A Nanobody Against the Curli Component CsgE: A Study in Side-Chain Replacement

The target is CsgE, the curli production assembly/transport component, here from Prolixibacteraceae.

Target sequence: MEIEIDGLLVDDTKTKTGKDFYDLFYGSWEAPKDAKNFTITISEKPFRLSSTLIVVSINDTPVYQSVLQPRQDIVEGLSQDAISTTQSYLANYEEIMKQLNGDDMAGSGIF

Starting nanobody: QVQLQESGGGLVQPGGSLRLSCAASGTSSRIYFMGWYRQAPGKERELVASIDAVDSTKYAESVEGRFTISRDNVKNTLYLQMNSLKPEDTAMYYCRDLLTLSWGQGTQVTVSS

Every structure and every outcome described here is computed from a structural model; the effects are likely, but none has been measured.

The first mutant carries a single replacement, Leu99 to Ile, in the nanobody's third binding loop, CDR3 (nanobody residues are counted straight along the chain, not by an antibody scheme). The result is a large predicted gain, and Ile99 is carried forward into the parent. In the starting design, Leu99 packs against Thr85 and Tyr89 on a target helix, while its backbone hydrogen-bonds to the target's Asn92. Ile99 keeps all of this and also reaches the target's Val63 and Ser88. Nearby, the nanobody's Tyr32 comes to rest on Thr85. Leucine and isoleucine are equally greasy and the same size, so the likely difference is shape: the branch of isoleucine sits closer to the backbone and seems to suit this spot better.

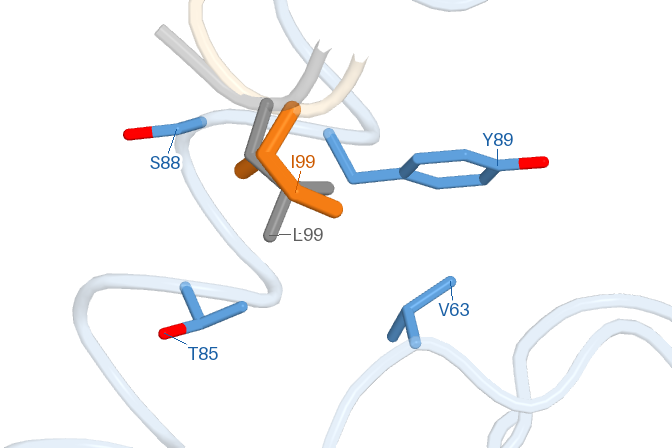
Leu99 to Ile, with the old side chain in gray, the new one in orange and the target's Val63, Thr85, Ser88 and Tyr89 in blue. The close-ups each come from a single predicted structure, whose polar contacts are dashed; some don't hold up in repeat predictions, and the text doesn't count them.

The next mutant makes two replacements in the second loop, CDR2: Ala53 to Ile and Val54 to Tyr. Together they bring a large predicted loss, and the parent stands. In the parent, Ala53 lies along a target strand, sharing a backbone-to-backbone hydrogen bond with Pro62 and touching Pro62, Val63 and Tyr64, while Val54 packs on Val55 and Pro62. For the mutant the model settles on no reliable placement, so there are no new contacts to read. Both new side chains are much larger than the old ones, and crowding against the strand is a plausible cause, but the pair cannot be separated here.

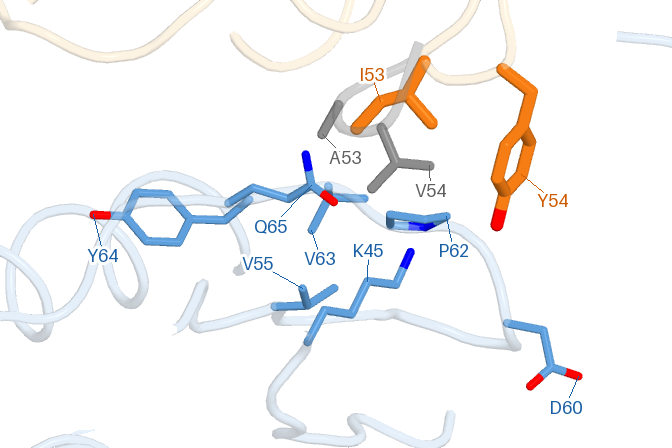
Ala53 to Ile and Val54 to Tyr, shown with the target's Lys45, Val55, Asp60, Pro62, Val63, Tyr64 and Gln65.

Position 99 is then changed again, Ile99 to Phe. This is a large predicted loss, and Ile99 stays. The parent's isoleucine packs among the target's Val63, Thr85, Ser88 and Tyr89, with its backbone bonded to Asn92. With phenylalanine the model no longer gives a trustworthy pose. Phenylalanine is just as hydrophobic but bulkier, so the inference is that this site has room for a compact aliphatic group and not for an aromatic ring.

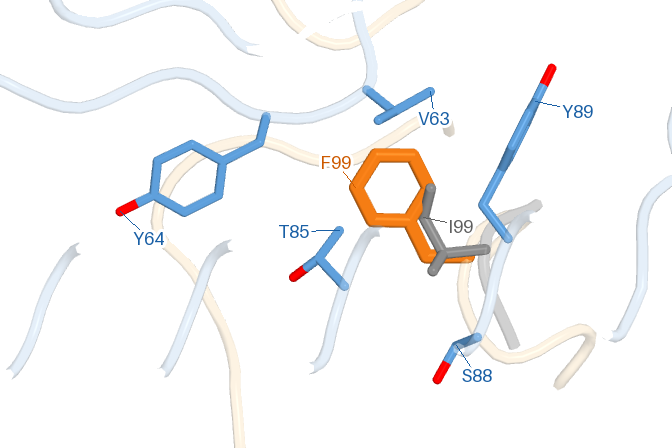
Ile99 to Phe, laid onto the parent's pose, with the target's Val63, Tyr64, Thr85, Ser88 and Tyr89.

In CDR1, the first loop, the replacement is Phe33 to Ser. The predicted loss is large, and the parent is unchanged. Phe33 packs on the target's Thr61, Tyr89 and Leu100; Ser33 has only a faint contact with Pro62. Around it, the nanobody's Tyr32 lets go of Thr85 and Val54 lets go of Val55, while its Glu61 moves against the target's Asp104, a residue of the same charge. Serine is small and polar, and probably cannot make up for the hydrophobic surface that is lost.

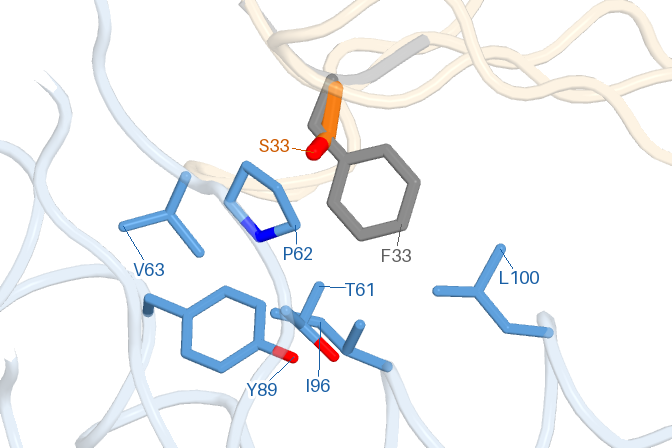
Phe33 to Ser, shown with the target's Thr61, Pro62, Val63, Tyr89, Ile96 and Leu100.

A double mutant in the same loop combines Tyr32 to Gln with Phe33 to Leu. It shows a clear predicted gain, and both replacements pass into the parent. Tyr32 had packed on the target's Tyr64 and Thr85 and hydrogen-bonded to Asp81. Gln32 still lies on Tyr64, but its side chain now hydrogen-bonds to the backbone of Gln65. Leu33 keeps the contact with Tyr89 and gives up those with Thr61 and Leu100, the latter now being covered by the nanobody's Leu47. Ile99 loses its touch on Val63. A polar side chain that can bond to an exposed strand backbone may be part of the reason, but the gain belongs to the pair until one of the two is changed alone.

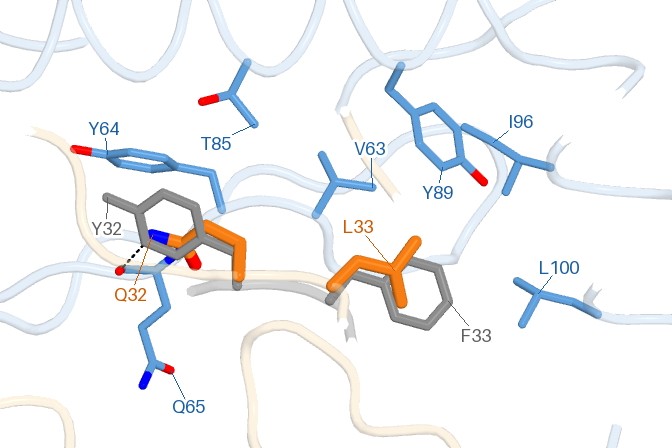
Tyr32 to Gln and Phe33 to Leu, shown with the target's Val63, Tyr64, Gln65, Thr85, Tyr89, Ile96 and Leu100.

Returning to CDR3, the next replacement is Leu101 to Phe. The outcome is a large predicted loss, and Leu101 remains. Leu101 packs on the target's Asn92 and Glu95; Phe101 keeps both and adds Ile96. The CDR2 side also gains backbone-to-backbone hydrogen bonds, from Thr57, Tyr59 and Glu61 to the target's Gly109, Ala106 and Asp104. Against this, Leu33 leaves Tyr89, Tyr37 leaves Gln99 and Leu47 leaves Leu100. The larger ring may be displacing these neighbors; its own contacts, taken alone, would not suggest a loss.

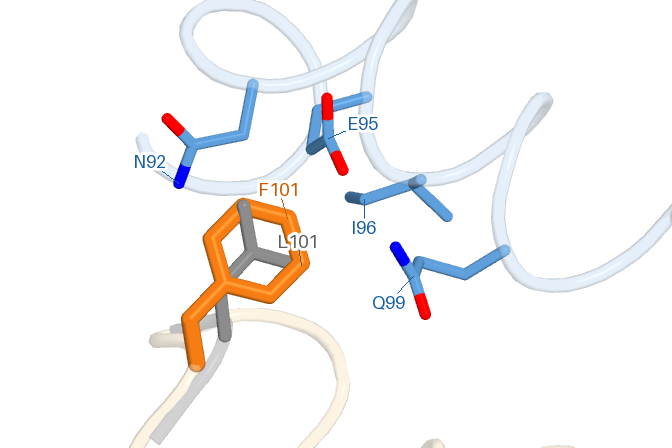
Leu101 to Phe, shown with the target's Asn92, Glu95, Ile96 and Gln99.

In CDR1, Ser29 is replaced by Tyr. The prediction is essentially unchanged, so the parent is kept. Ser29 hydrogen-bonds to the target's Asp81, and Tyr29 has no lasting contact with the target at all. The simplest inference is that this hydrogen bond, at the rim and open to water, contributes little to the predicted binding.

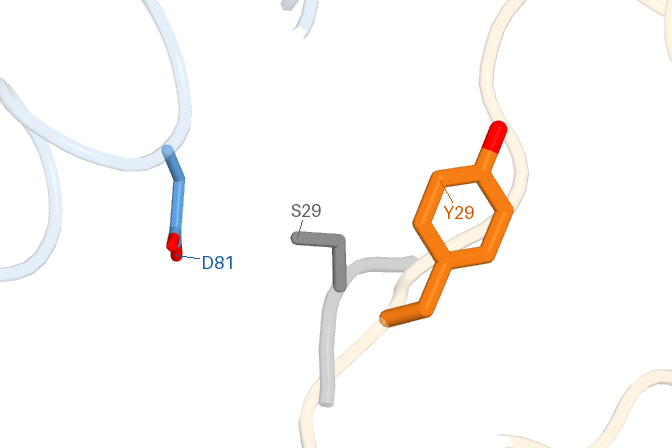
Ser29 to Tyr, shown with the target's Asp81.

Two distant positions change together in the next mutant: Tyr59 to Arg in CDR2 and Arg96 to Gln in CDR3. There is no real predicted change, and the parent stays. Tyr59 only grazes the target's Met105 and Ser108, and Arg59 only grazes Ile110 and Phe111. At position 96, arginine and glutamine alike hydrogen-bond to the target's Gln99. Each site thus trades like for like in contact terms, which fits the flat result, though opposing small effects could also cancel.

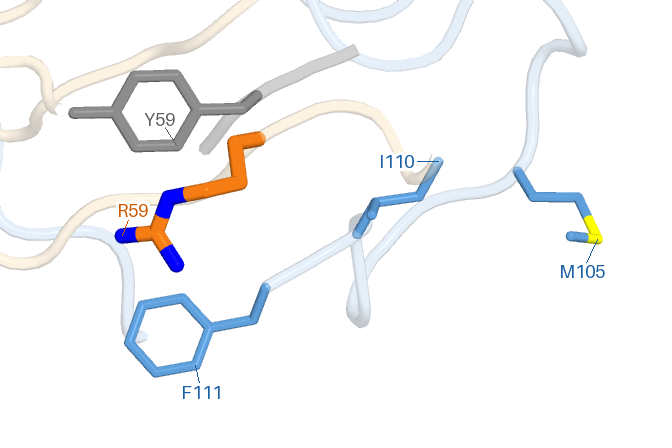
Tyr59 to Arg, shown with the target's Met105, Ile110 and Phe111.

Another double mutant pairs Ser29 to Thr with Asp52 to Glu. This is a plain predicted loss, and the parent is retained. Thr29 has only slight contact with the target's Asp81 and Thr85 in place of the hydrogen bond to Asp81. Glu52 skims Pro62, where Asp52 had packed on it. The neighboring Ala53 gives up its paired backbone bond with Pro62 for a backbone bond to Gln65, and Val54 leaves Val55. Since Ser29 to Tyr also lost the Asp81 bond at no predicted cost, suspicion falls on the longer acid at position 52, but neither replacement has been tried alone.

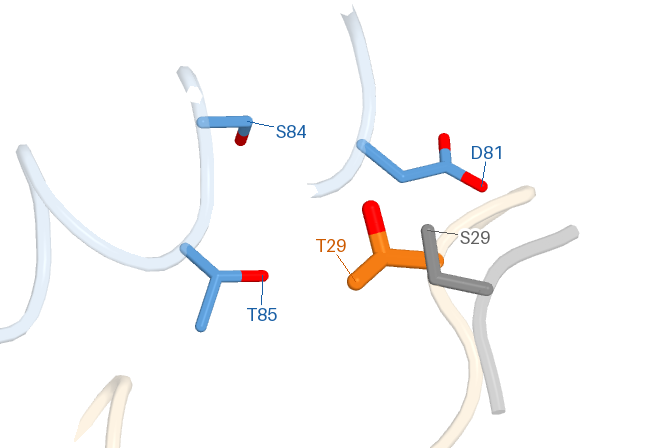
Ser29 to Thr, shown with the target's Asp81, Ser84 and Thr85.

In CDR2, Ala53 to Val is combined with Lys58 to Leu. Again there is a plain predicted loss, and neither replacement is kept. Val53 still packs on the target's Pro62 and Val63, but it loses Tyr64 and the backbone bond with Pro62. Leu58 does better than the lysine, packing on Leu100 and Met105 where Lys58 had barely met Met105. Meanwhile Leu33 loses Tyr89, Leu47 loses Leu100 and Asp52 loses Pro62. The extra bulk at position 53 may push the loop off the strand, yet the blame cannot be divided with certainty.

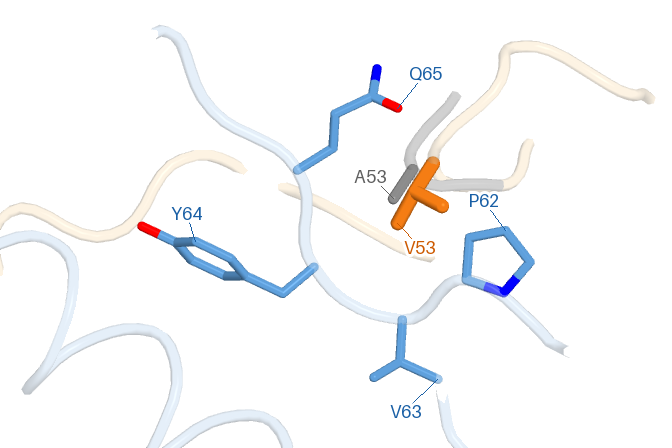
Ala53 to Val, shown with the target's Pro62, Val63, Tyr64 and Gln65.

The two CDR1 positions are revisited with Gln32 to Leu and Leu33 to Phe. The predicted loss is large, and the parent keeps Gln32 and Leu33. Leu32 still packs on the target's Tyr64, but the side-chain bond to the backbone of Gln65 is gone. Phe33 covers Thr61, Tyr89 and Leu100, more than Leu33 does. Other contacts appear too: Arg30 bonds to Tyr64, Ile99 meets Val63 and Leu101 meets Ile96, while Ser29 loses Asp81. More contacts do not bring a better prediction here. Leucine's inability to hydrogen-bond through its side chain is one likely factor.

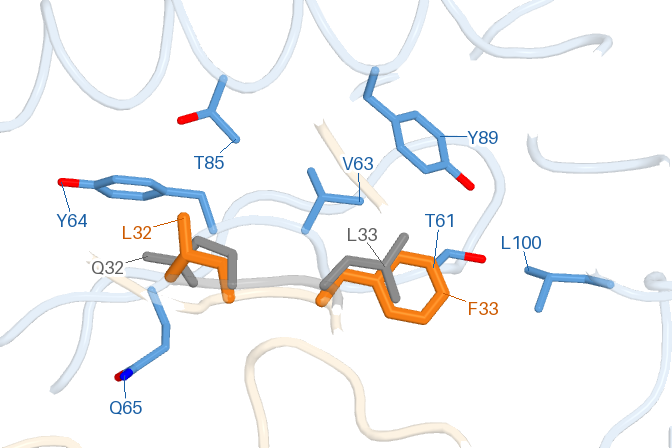
Gln32 to Leu and Leu33 to Phe, shown with the target's Thr61, Val63, Tyr64, Gln65, Thr85, Tyr89 and Leu100.

Tyr59 is next replaced by Phe, which removes only a hydroxyl group. The mutant is predicted to be on a par with the parent, which is kept. In place of Tyr59's slight contact with the target's Met105 and Ser108, the backbone of Phe59 pairs with that of Ala106. Thr57 forms a similar bond with Ser108, and Lys58 rests on Ala106 and Gly107. Why these additions bring no predicted gain is not evident from the contacts.

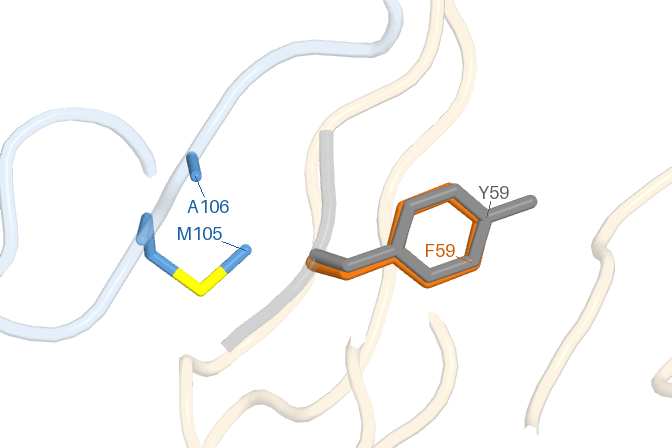
Tyr59 to Phe, shown with the target's Met105 and Ala106.

The following mutant joins Ala53 to Pro in CDR2 with Leu101 to Gly in CDR3. It suffers a plain predicted loss, and the parent holds. Pro53 still packs on the target's Pro62, Val63 and Tyr64, but the backbone bond with Pro62 is lost. Gly101 has no lasting contact, whereas Leu101 packed on Asn92 and Glu95. Lys58 gains a hydrogen bond to Asn101 of the target, while Leu33, Asp52 and Val54 lose Tyr89, Pro62 and Val55 respectively. Proline has no backbone hydrogen to give and glycine has no side chain to pack, so either could be responsible.

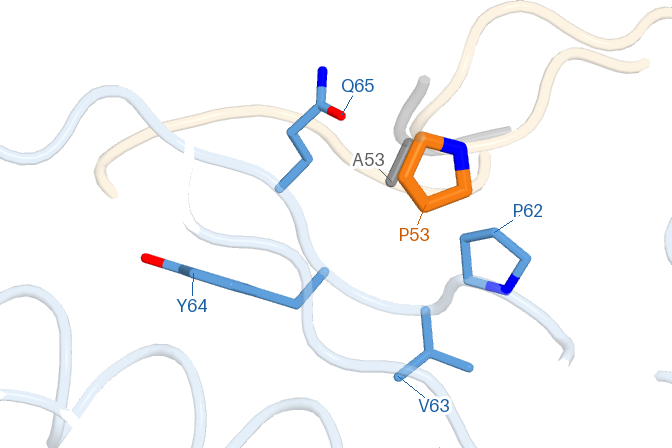
Ala53 to Pro, shown with the target's Pro62, Val63, Tyr64 and Gln65.

Asp52 to Phe comes together with Thr100 to Ser. The outcome is a large predicted loss, and the parent is unaltered. Phe52 leaves Pro62 and packs instead on the target's Thr61 and Leu100. Ser100 brushes Asn92 just as Thr100 did. Ala53's backbone now bonds to Gln65, Lys58's side chain bonds to the backbone of Leu100, and Ser29 loses Asp81. With position 100 nearly unchanged in its contacts, the large aromatic at 52 is the likelier source of trouble, though this remains an inference from a pair.

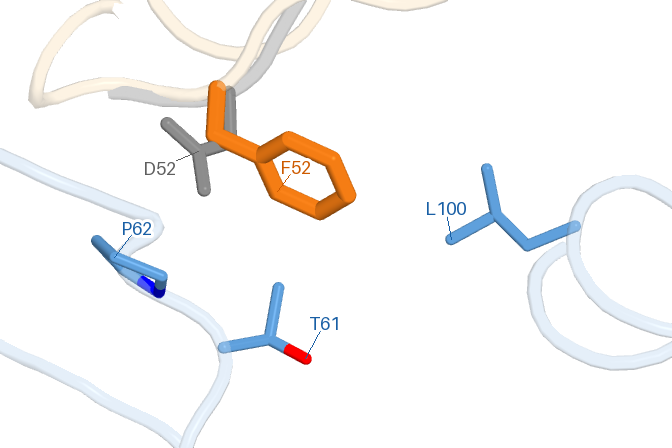
Asp52 to Phe, shown with the target's Thr61, Pro62 and Leu100.

Gln32 to Leu is now made alone, with Leu33 in place. It gives a plain predicted loss, and Gln32 stays. Leu32 packs on the target's Tyr64 as glutamine did, but without the side-chain bond to the backbone of Gln65. Ile99 regains Val63, while Ser29 loses Asp81 and Leu47 loses Leu100. Because the packing on Tyr64 survives, the missing polar contact is the natural suspect. The same replacement fared worse still when Phe33 accompanied it, which hints that leucine is also the better choice at position 33.

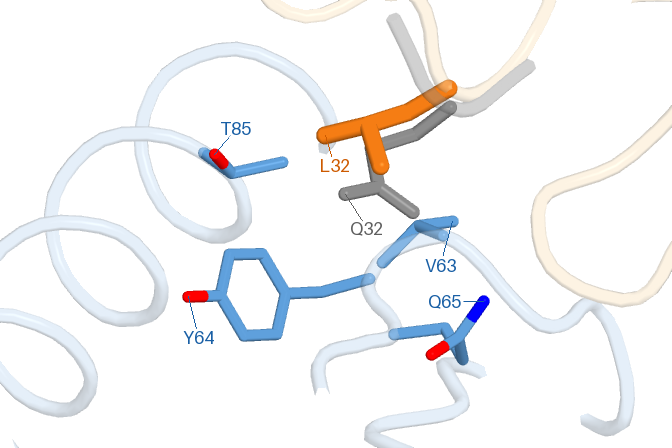
Gln32 to Leu, shown with the target's Val63, Tyr64, Gln65 and Thr85.

Last comes Ala53 to Leu, again a single replacement. The predicted loss is large, and Ala53 is kept. Leu53 packs on the same three target residues, Pro62, Val63 and Tyr64, but the backbone bond with Pro62 disappears and the whole nanobody shifts on the target. Asp52 loses Pro62, Val54 loses Val55 and Ser29 loses Asp81; Lys58 gains a bond to the backbone of Leu100. The likely reason is size: the larger side chain appears to hold the loop away from the strand.

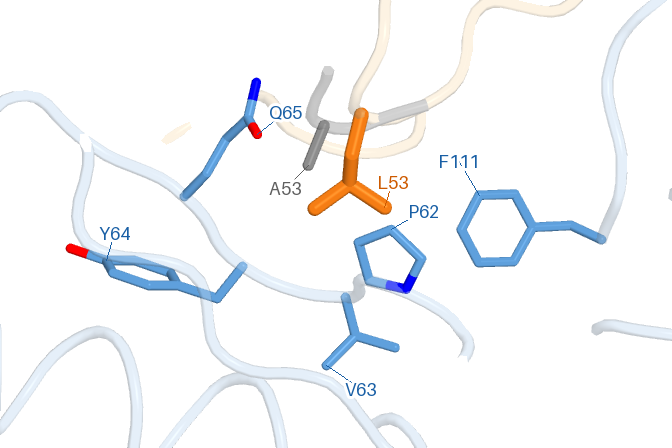
Ala53 to Leu, shown with the target's Pro62, Val63, Tyr64, Gln65 and Phe111.

The best design overall is therefore the parent carrying Gln32, Leu33 and Ile99, with a large predicted gain over the starting nanobody.

Final nanobody: QVQLQESGGGLVQPGGSLRLSCAASGTSSRIQLMGWYRQAPGKERELVASIDAVDSTKYAESVEGRFTISRDNVKNTLYLQMNSLKPEDTAMYYCRDLITLSWGQGTQVTVSS

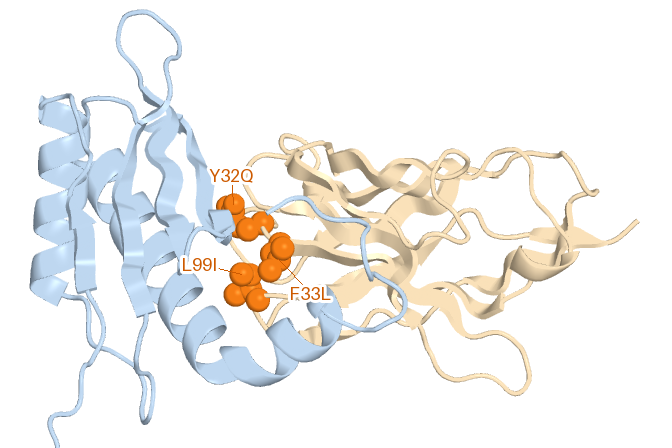
The whole final complex, with the target in pale blue, the nanobody in pale orange and the side chains that differ from the start as orange spheres.

What the predictions favor for this target is a close fit on two surfaces: the strand around Pro62 to Gln65, and the helix bearing Thr85, Tyr89, Asn92 and Glu95. Against the strand, position 53 calls for a very small side chain. Alanine allows the backbone bond with Pro62, and every larger residue tried there accompanies a predicted loss, most clearly leucine, which was tested alone. Position 32 favors a polar side chain that can bond to the strand's backbone while lying on Tyr64; glutamine does this and leucine does not.

Against the helix, position 99 favors isoleucine over leucine and has no evident room for phenylalanine. Position 33 needs a hydrophobic residue, since serine is predicted to be costly, and leucine looks preferable to phenylalanine, though that comparison always involved position 32 as well. Position 101 favors leucine: phenylalanine is too much, and glycine is probably too little, though it was tried only alongside a change at 53. Aspartate at 52 is best left alone, with the caution that both of its replacements came in pairs.

Positions 29 and 59 look tolerant, and are reasonable places to adjust other properties of the nanobody. The broader lesson is that added contacts are a poor guide by themselves. Several mutants here touch more of the target yet are predicted to bind less well, often as backbone bonds or neighboring contacts give way. On this target the predictions reward side chains that fit the space available, and penalize bulk pressed against the strand.